The target is a bacterial DUF2442 domain-containing protein.

Target sequence: MTISERLTDERVSDVRCTDDTLTVDLMDGRTISVPLAWFPRLATGTPAQRANWQPCAGGLGIHWPDLDEDLSTAGLLAGNPVPRAA

Starting binder sequence: NLNYLGPVMEVASRTQRTEDYTISLWLFLDDDNYFLIAYAIRDAKTGEVYDVLELHMYVENLADYSDADKQAILDDARVAALRKYGFPVVR

Structure prediction before any mutation:
Amino acid sequence: MTISERLTDERVSDVRCTDDTLTVDLMDGRTISVPLAWFPRLATGTPAQRANWQPCAGGLGIHWPDLDEDLSTAGLLAGNPVPRAA
Amino acid sequence: NLNYLGPVMEVASRTQRTEDYTISLWLFLDDDNYFLIAYAIRDAKTGEVYDVLELHMYVENLADYSDADKQAILDDARVAALRKYGFPVVR
């Protein structure tokens, strides 16, 4: 547990995808990169579909209208993969 | 009012997909011990999105809320949100 006086802000500021990596920038300057394969709906989309994202939940969520996928920045920070692989 | 939020923890989520809409919901706990409820409804026909983040309630002790309790909170929010924006409630 860390007690911190740093101001954090987990709202999404940018999202980028490569063929294998999802990268999310937060408003407080942190950047998170995780394997794209963790999110099958994203991984099976086209680059254009993955680029078409928008913030939701006041910036605490990210959704992709074309792929019907939603992620939270809190979930990405926790490092949780897709809840169900089976 | 939602220009800045401190850190939050996602303590539950749910997505429901129907022929008329998709709705995603999240239950967050903030560092002041409030539950926040967020949801996004996407109209399947028009693509329109209804996106809300709202303060729900003070939580004295998160351990008092089982997984079932958290899902019940999200289900109540789901029904209210669908009705508010004129979507059919599907079980």

All structures and binding outcomes here are computed predictions, not laboratory measurements.

In which direction does p.Asp51Asn push the starting binder's predicted binding?

Result: Nowhere; it stays about level, and the starting design remains the baseline. This substitution in binder strand 4 removes a negative charge while keeping nearly the same shape. Neither version can be placed reliably on the target, so there are no contacts to compare.

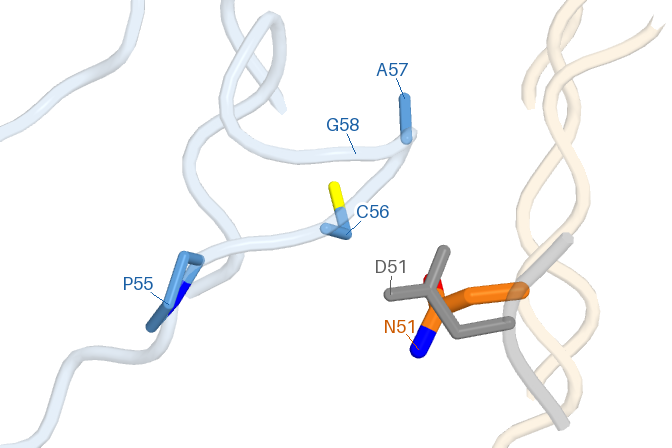
Binder substitution p.Asp51Asn, with the old side chain in gray, the new one in orange, and target Pro55, Cys56, Ala57 and Gly58 in blue. These views use one predicted model apiece and draw its polar contacts as dashes; the description keeps to bonds found in a majority of the models.

True or false: relative to the baseline, p.Glu10Met is predicted to favor binding.

Result: False; it is predicted to disfavor binding and is not kept. A carboxylate in binder strand 1 gives way to a nonpolar side chain. A polar interaction may be lost, but the docking is uncertain both before and after.

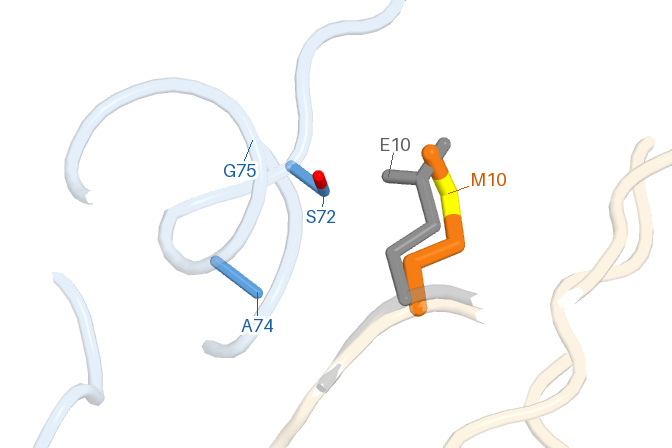
Binder substitution p.Glu10Met, with target Ser72, Ala74 and Gly75.

Does the p.Trp26Arg variant represent an improvement in predicted binding?

Result: No, a regression, so the binder keeps Trp26. The substitution replaces a broad aromatic ring in strand 2 with a flexible, positively charged side chain. That could remove a packing surface, although neither complex is modelled well enough to tell.

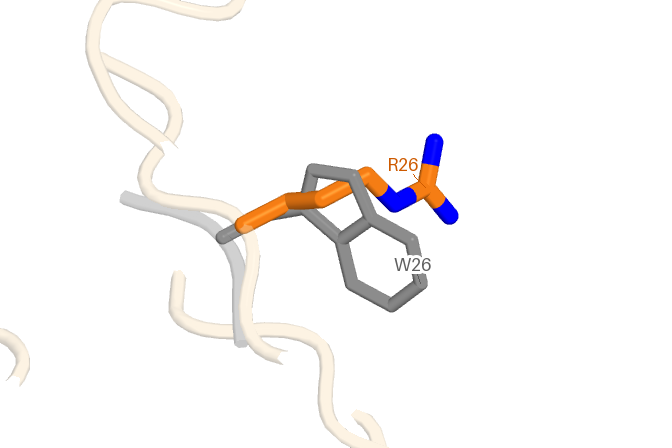
Binder substitution p.Trp26Arg, with the old binder laid onto the new pose and no target residue close enough to draw.

Does p.Phe28Leu hurt predicted binding?

Result: Yes, it hurts, and the baseline stands. Leucine keeps this position in binder strand 2 hydrophobic, but it is smaller and has no flat ring. With no dependable contacts to inspect, the tentative inference is that hydrophobicity alone is not enough here.

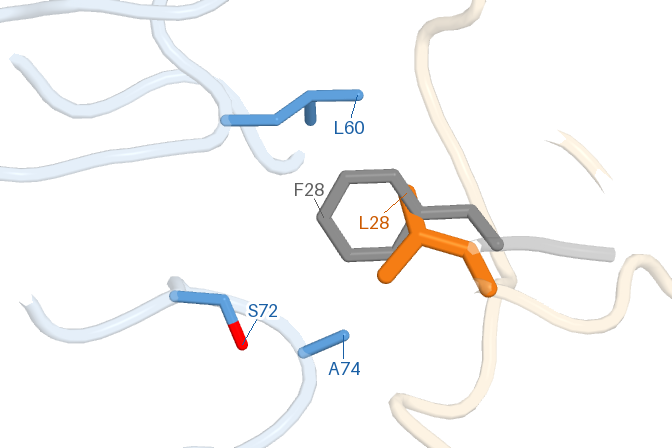
Binder substitution p.Phe28Leu, with target Leu60, Ser72 and Ala74.

If p.Leu53Tyr is introduced, does predicted binding go down?

Result: No, it holds roughly steady, and Leu53 stays in the baseline. Tyrosine brings a ring and a hydroxyl to binder strand 4, with no evident gain or cost. The binder's position on the target remains unresolved.

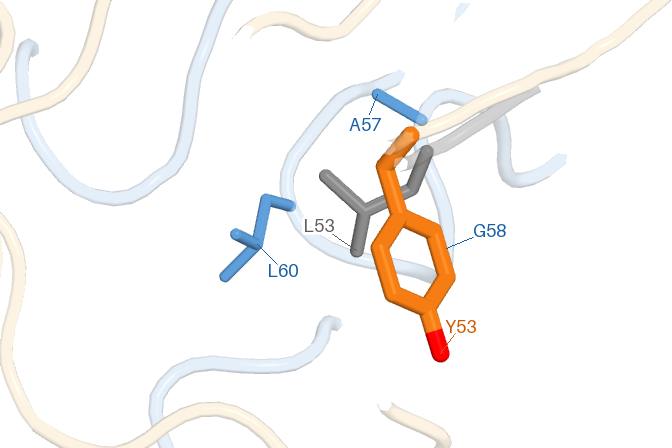
Binder substitution p.Leu53Tyr, with target Ala57, Gly58 and Leu60.

Is the p.Arg42Leu variant expected to be a stronger binder?

Result: No, it is predicted to be weaker and is set aside. Leucine removes the charge, reach and hydrogen-bonding groups of arginine from this site in binder strand 3. Without a trustworthy complex for either design, contacts cannot show which loss matters.

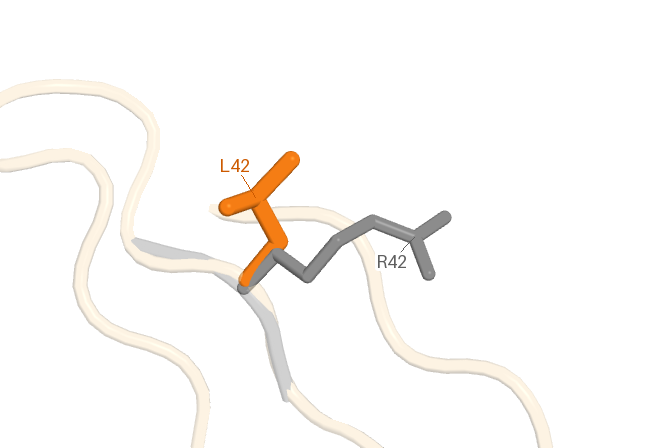
Binder substitution p.Arg42Leu, with the old binder overlaid on the new pose and no target residue near enough to show.

In which direction does p.Phe28Pro push predicted binding?

Result: Downward, so the binder retains Phe28. Proline lacks a backbone amide hydrogen and may disturb strand 2. Leucine also does worse without that drawback, however, so loss of the aromatic ring is a plausible shared cause. The docking is too uncertain to confirm it.

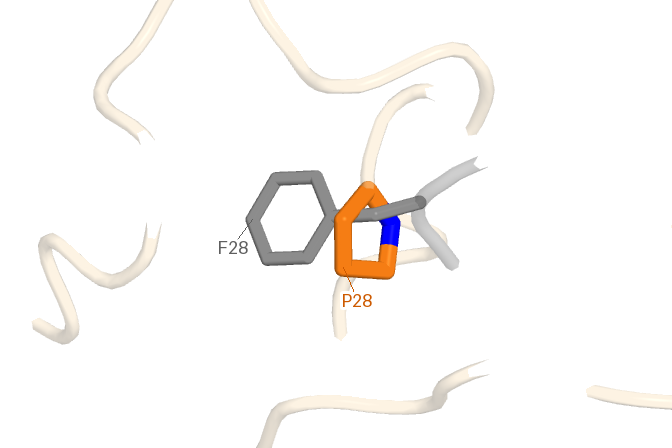
Binder substitution p.Phe28Pro, with the old binder laid onto the new pose and no target residue within drawing range.

True or false: relative to the baseline, p.Arg42Gln is expected to favor binding.

Result: False; it is expected to disfavor binding, and the baseline is unchanged. Glutamine keeps this site in binder strand 3 polar but, like leucine, is shorter than arginine and neutral. Together the two variants suggest that charge or reach matters, though neither yields reliable contacts.

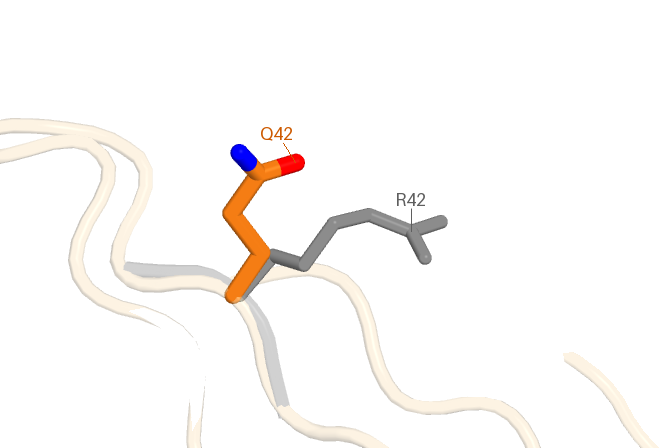
Binder substitution p.Arg42Gln, with the old binder superimposed on the new pose and no target residue close enough to draw.

Does the p.Phe28Ile variant improve modelled binding?

Result: No, it is a regression and is dropped. Isoleucine is hydrophobic and well suited to strands, yet it joins leucine and proline in falling short of binder Phe28. The placement is again unresolved, but all three outcomes fit a preference for the aromatic ring.

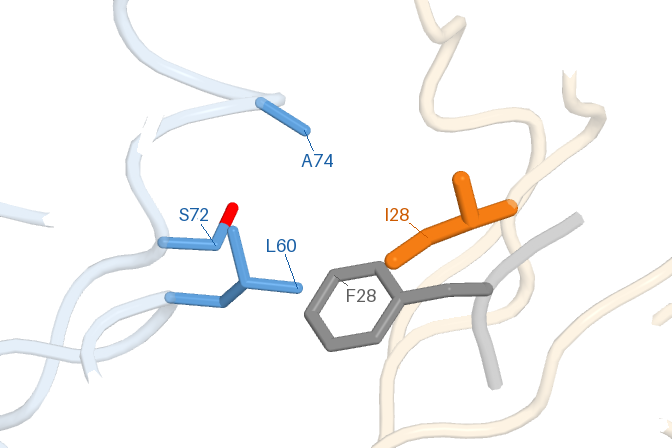
Binder substitution p.Phe28Ile, with target Leu60, Ser72 and Ala74.

Does p.Thr15Val hurt predicted binding?

Result: No, it helps, and this variant becomes the baseline. A methyl replaces a hydroxyl in binder strand 1, and the binder now takes a defined position on the target. Val15 itself makes no consistent target contact, so the benefit may be indirect, perhaps through a steadier strand.

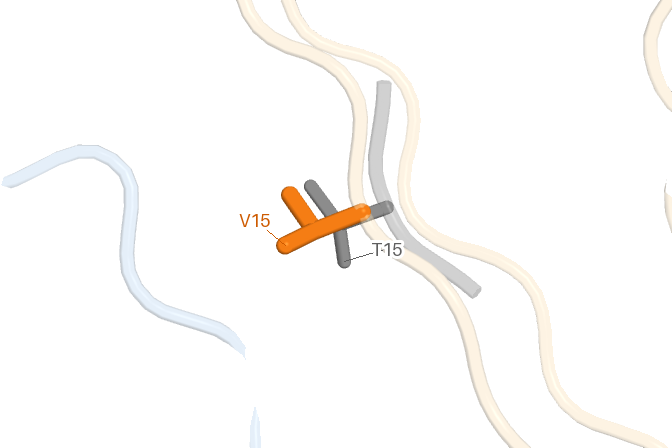
Binder substitution p.Thr15Val, with no target residue near enough to show.

If p.Ala38Tyr is introduced, does predicted binding go down?

Result: Yes, it drops sharply, and the substitution is discarded. In the baseline, Ala38 of binder strand 3 rests against target Ala57. With tyrosine, the binder no longer docks reliably. A space that suits a methyl group probably cannot hold a large ring.

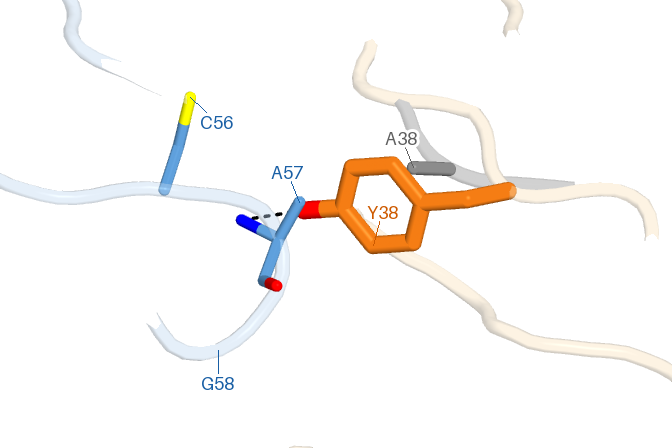
Binder substitution p.Ala38Tyr, with target Cys56, Ala57 and Gly58.

Is the p.Val52Gly variant predicted to be a stronger binder?

Result: Yes, it is predicted to be much stronger, and Gly52 joins Val15 in the baseline. Val52, in binder strand 4, has no persistent target contact, and glycine only grazes target Ala57. The larger changes lie elsewhere: binder Trp26 now packs against target Leu71, binder Ala40 against target Cys56, and binder Asp51 against target Ala57, which binder Leu53 leaves. Removing the side chain may let the strand adjust so that the sheet sits better on the target.

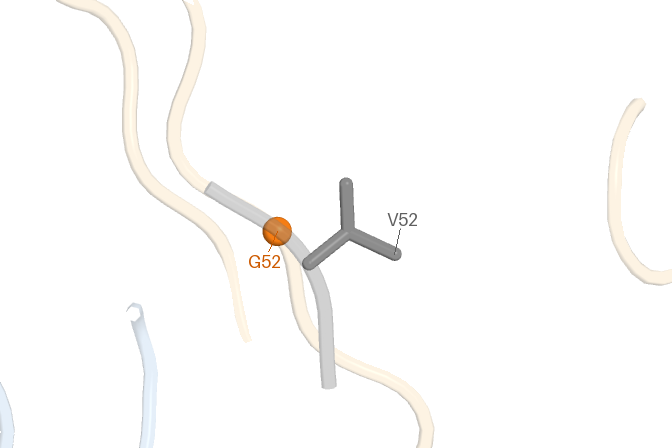
Binder substitution p.Val52Gly, with no target residue within drawing range.

In which direction does p.Leu5Ser push modelled binding?

Result: Upward, and Ser5 is carried forward. Leu5, in a binder loop, only brushes target Thr8 and Leu60. Serine settles against target Asp9 and Arg11, and its backbone forms a hydrogen bond with the backbone of target Glu10. A small polar residue seems to suit this charged stretch, perhaps by letting the two backbones approach. The gain comes even though binder Asp51 loses its packing against target Ala57.

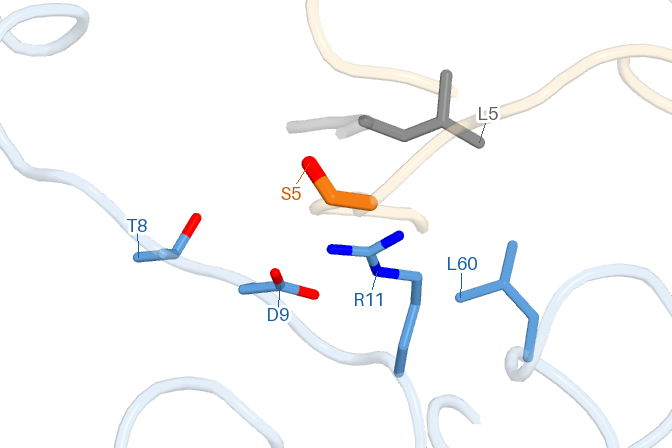
Binder substitution p.Leu5Ser, with target Thr8, Asp9, Arg11 and Leu60.

True or false: relative to the baseline, p.Glu10Thr in the binder is predicted to favor binding.

Result: False; it is predicted to disfavor binding strongly, and the baseline stands. Binder Glu10 forms a hydrogen bond from strand 1 to target Ser72, whereas the threonine variant has no dependable placement. Threonine is polar but short, and the methionine tried earlier is long but nonpolar. The site appears to need both glutamate's reach and its carboxylate.

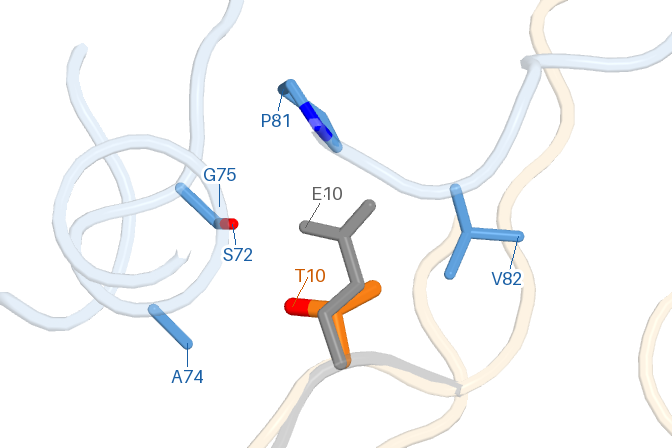
Binder substitution p.Glu10Thr, with the variant laid onto the earlier design's pose beside target Ser72, Ala74, Gly75, Pro81 and Val82.

Does the p.Val11Leu + p.Ser24Asp variant represent an improvement in predicted binding?

Result: No, a large regression, and neither substitution is kept. Binder position 11, in strand 1, has no consistent target contact as either valine or leucine. Binder Ser24, in strand 2, lies against target Asp70 and forms hydrogen bonds with it and with target Arg84; aspartate keeps none of these contacts. Binder Ser5 also loses its backbone bond to target Glu10 and its packing against target Arg11, while binder Arg42 parts from target Asp68. Repulsion between the new aspartate and target Asp70 is a plausible cause, but an effect of the bulkier Leu11 cannot be excluded.

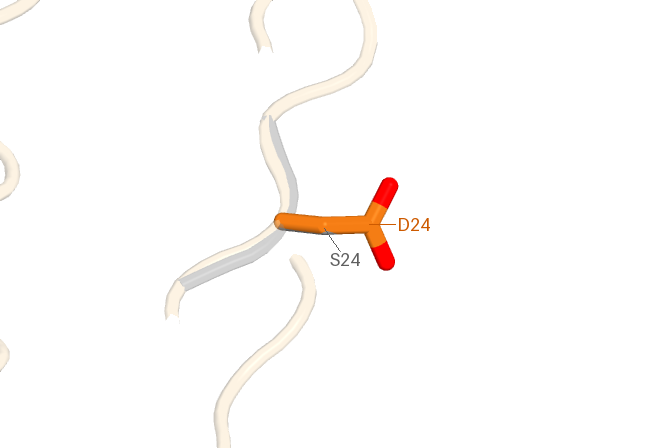
Binder substitution p.Ser24Asp, with the old binder overlaid on the new pose and no target residue close enough to draw.

Does p.Arg14Asn + p.Ala44Lys hurt predicted binding?

Result: No, it helps, and both substitutions enter the baseline. Arg14, in binder strand 1, leans on target Ala85, while asparagine finds no lasting partner. Nearby, binder Ser13 and Val15 lose the backbone hydrogen bonds they had been making to target Ala85, and Val15 no longer packs against target Arg84. In a binder loop, Lys44 forms a salt bridge with target Asp68 where alanine had no regular contact, and binder Arg42 gains packing against target Pro65. The new interactions may outweigh those lost at the target's tail, but neither substitution is tested alone, so the credit belongs to the pair.

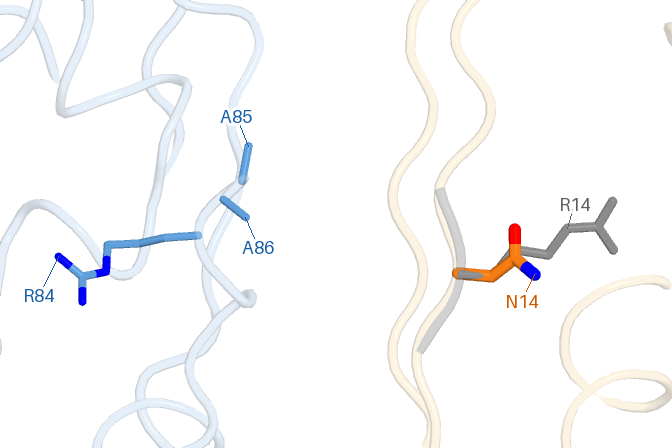
Binder substitution p.Arg14Asn, with target Arg84, Ala85 and Ala86.

The best design overall is p.Leu5Ser + p.Arg14Asn + p.Thr15Val + p.Ala44Lys + p.Val52Gly. It is predicted to bind far better than the start, and its interface is modelled with confidence.

Final binder sequence: NLNYSGPVMEVASNVQRTEDYTISLWLFLDDDNYFLIAYAIRDKKTGEVYDGLELHMYVENLADYSDADKQAILDDARVAALRKYGFPVVR

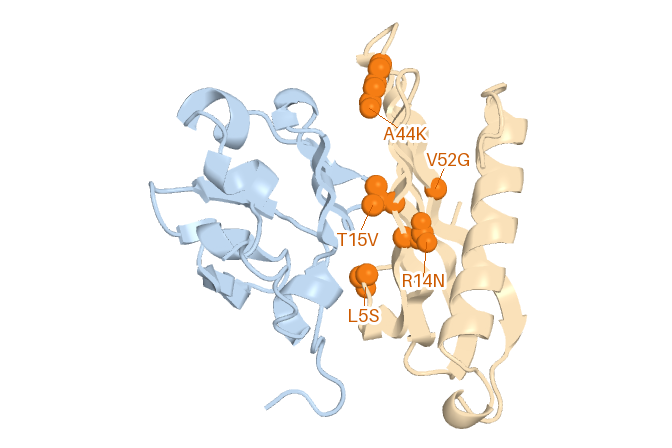
The whole final complex, with the target in pale blue, the binder in pale orange, and side chains that differ from the start as orange spheres.

The predictions favor a binder sheet that combines aromatic rings with small side chains. Binder Trp26 covers target Asp70, Leu71 and Ser72, and binder Phe28 meets target Leu60, Ser72 and Ala74. Near target Cys56 and Ala57, the favored design stays compact, with binder Ala38, Ala40 and Gly52. In the final complex, binder Asp51 touches both of those target residues and binder Leu53 touches target Leu60, though their substitutions made little difference in the poorly docked starting design.

Around this packing, the favored contacts are polar. Binder Glu10 reaches target Ser72, while the small, neutral binder residues Thr22 and Ser24 form hydrogen bonds with target Asp68 and Asp70, respectively. Long, positive side chains complement the same acidic strand: binder Arg17 pairs with target Asp68 and Glu69 despite the nearby target Arg41, and binder Lys44 pairs with target Asp68. Binder Arg42 lies along target His63 and Pro65. Near the target's N-terminus, binder Ser5 forms hydrogen bonds with target Arg6 and the backbone of target Glu10, a residue that also bonds to the backbone of binder Val8. Valine is preferred to threonine at binder position 15, probably for an indirect reason.

The predictions argue against removing the binder's rings at 26 and 28, replacing its Glu10 or Arg42, or putting a bulky residue at 38. Less certainly, they also argue against an acidic side chain at binder position 24, facing target Asp70.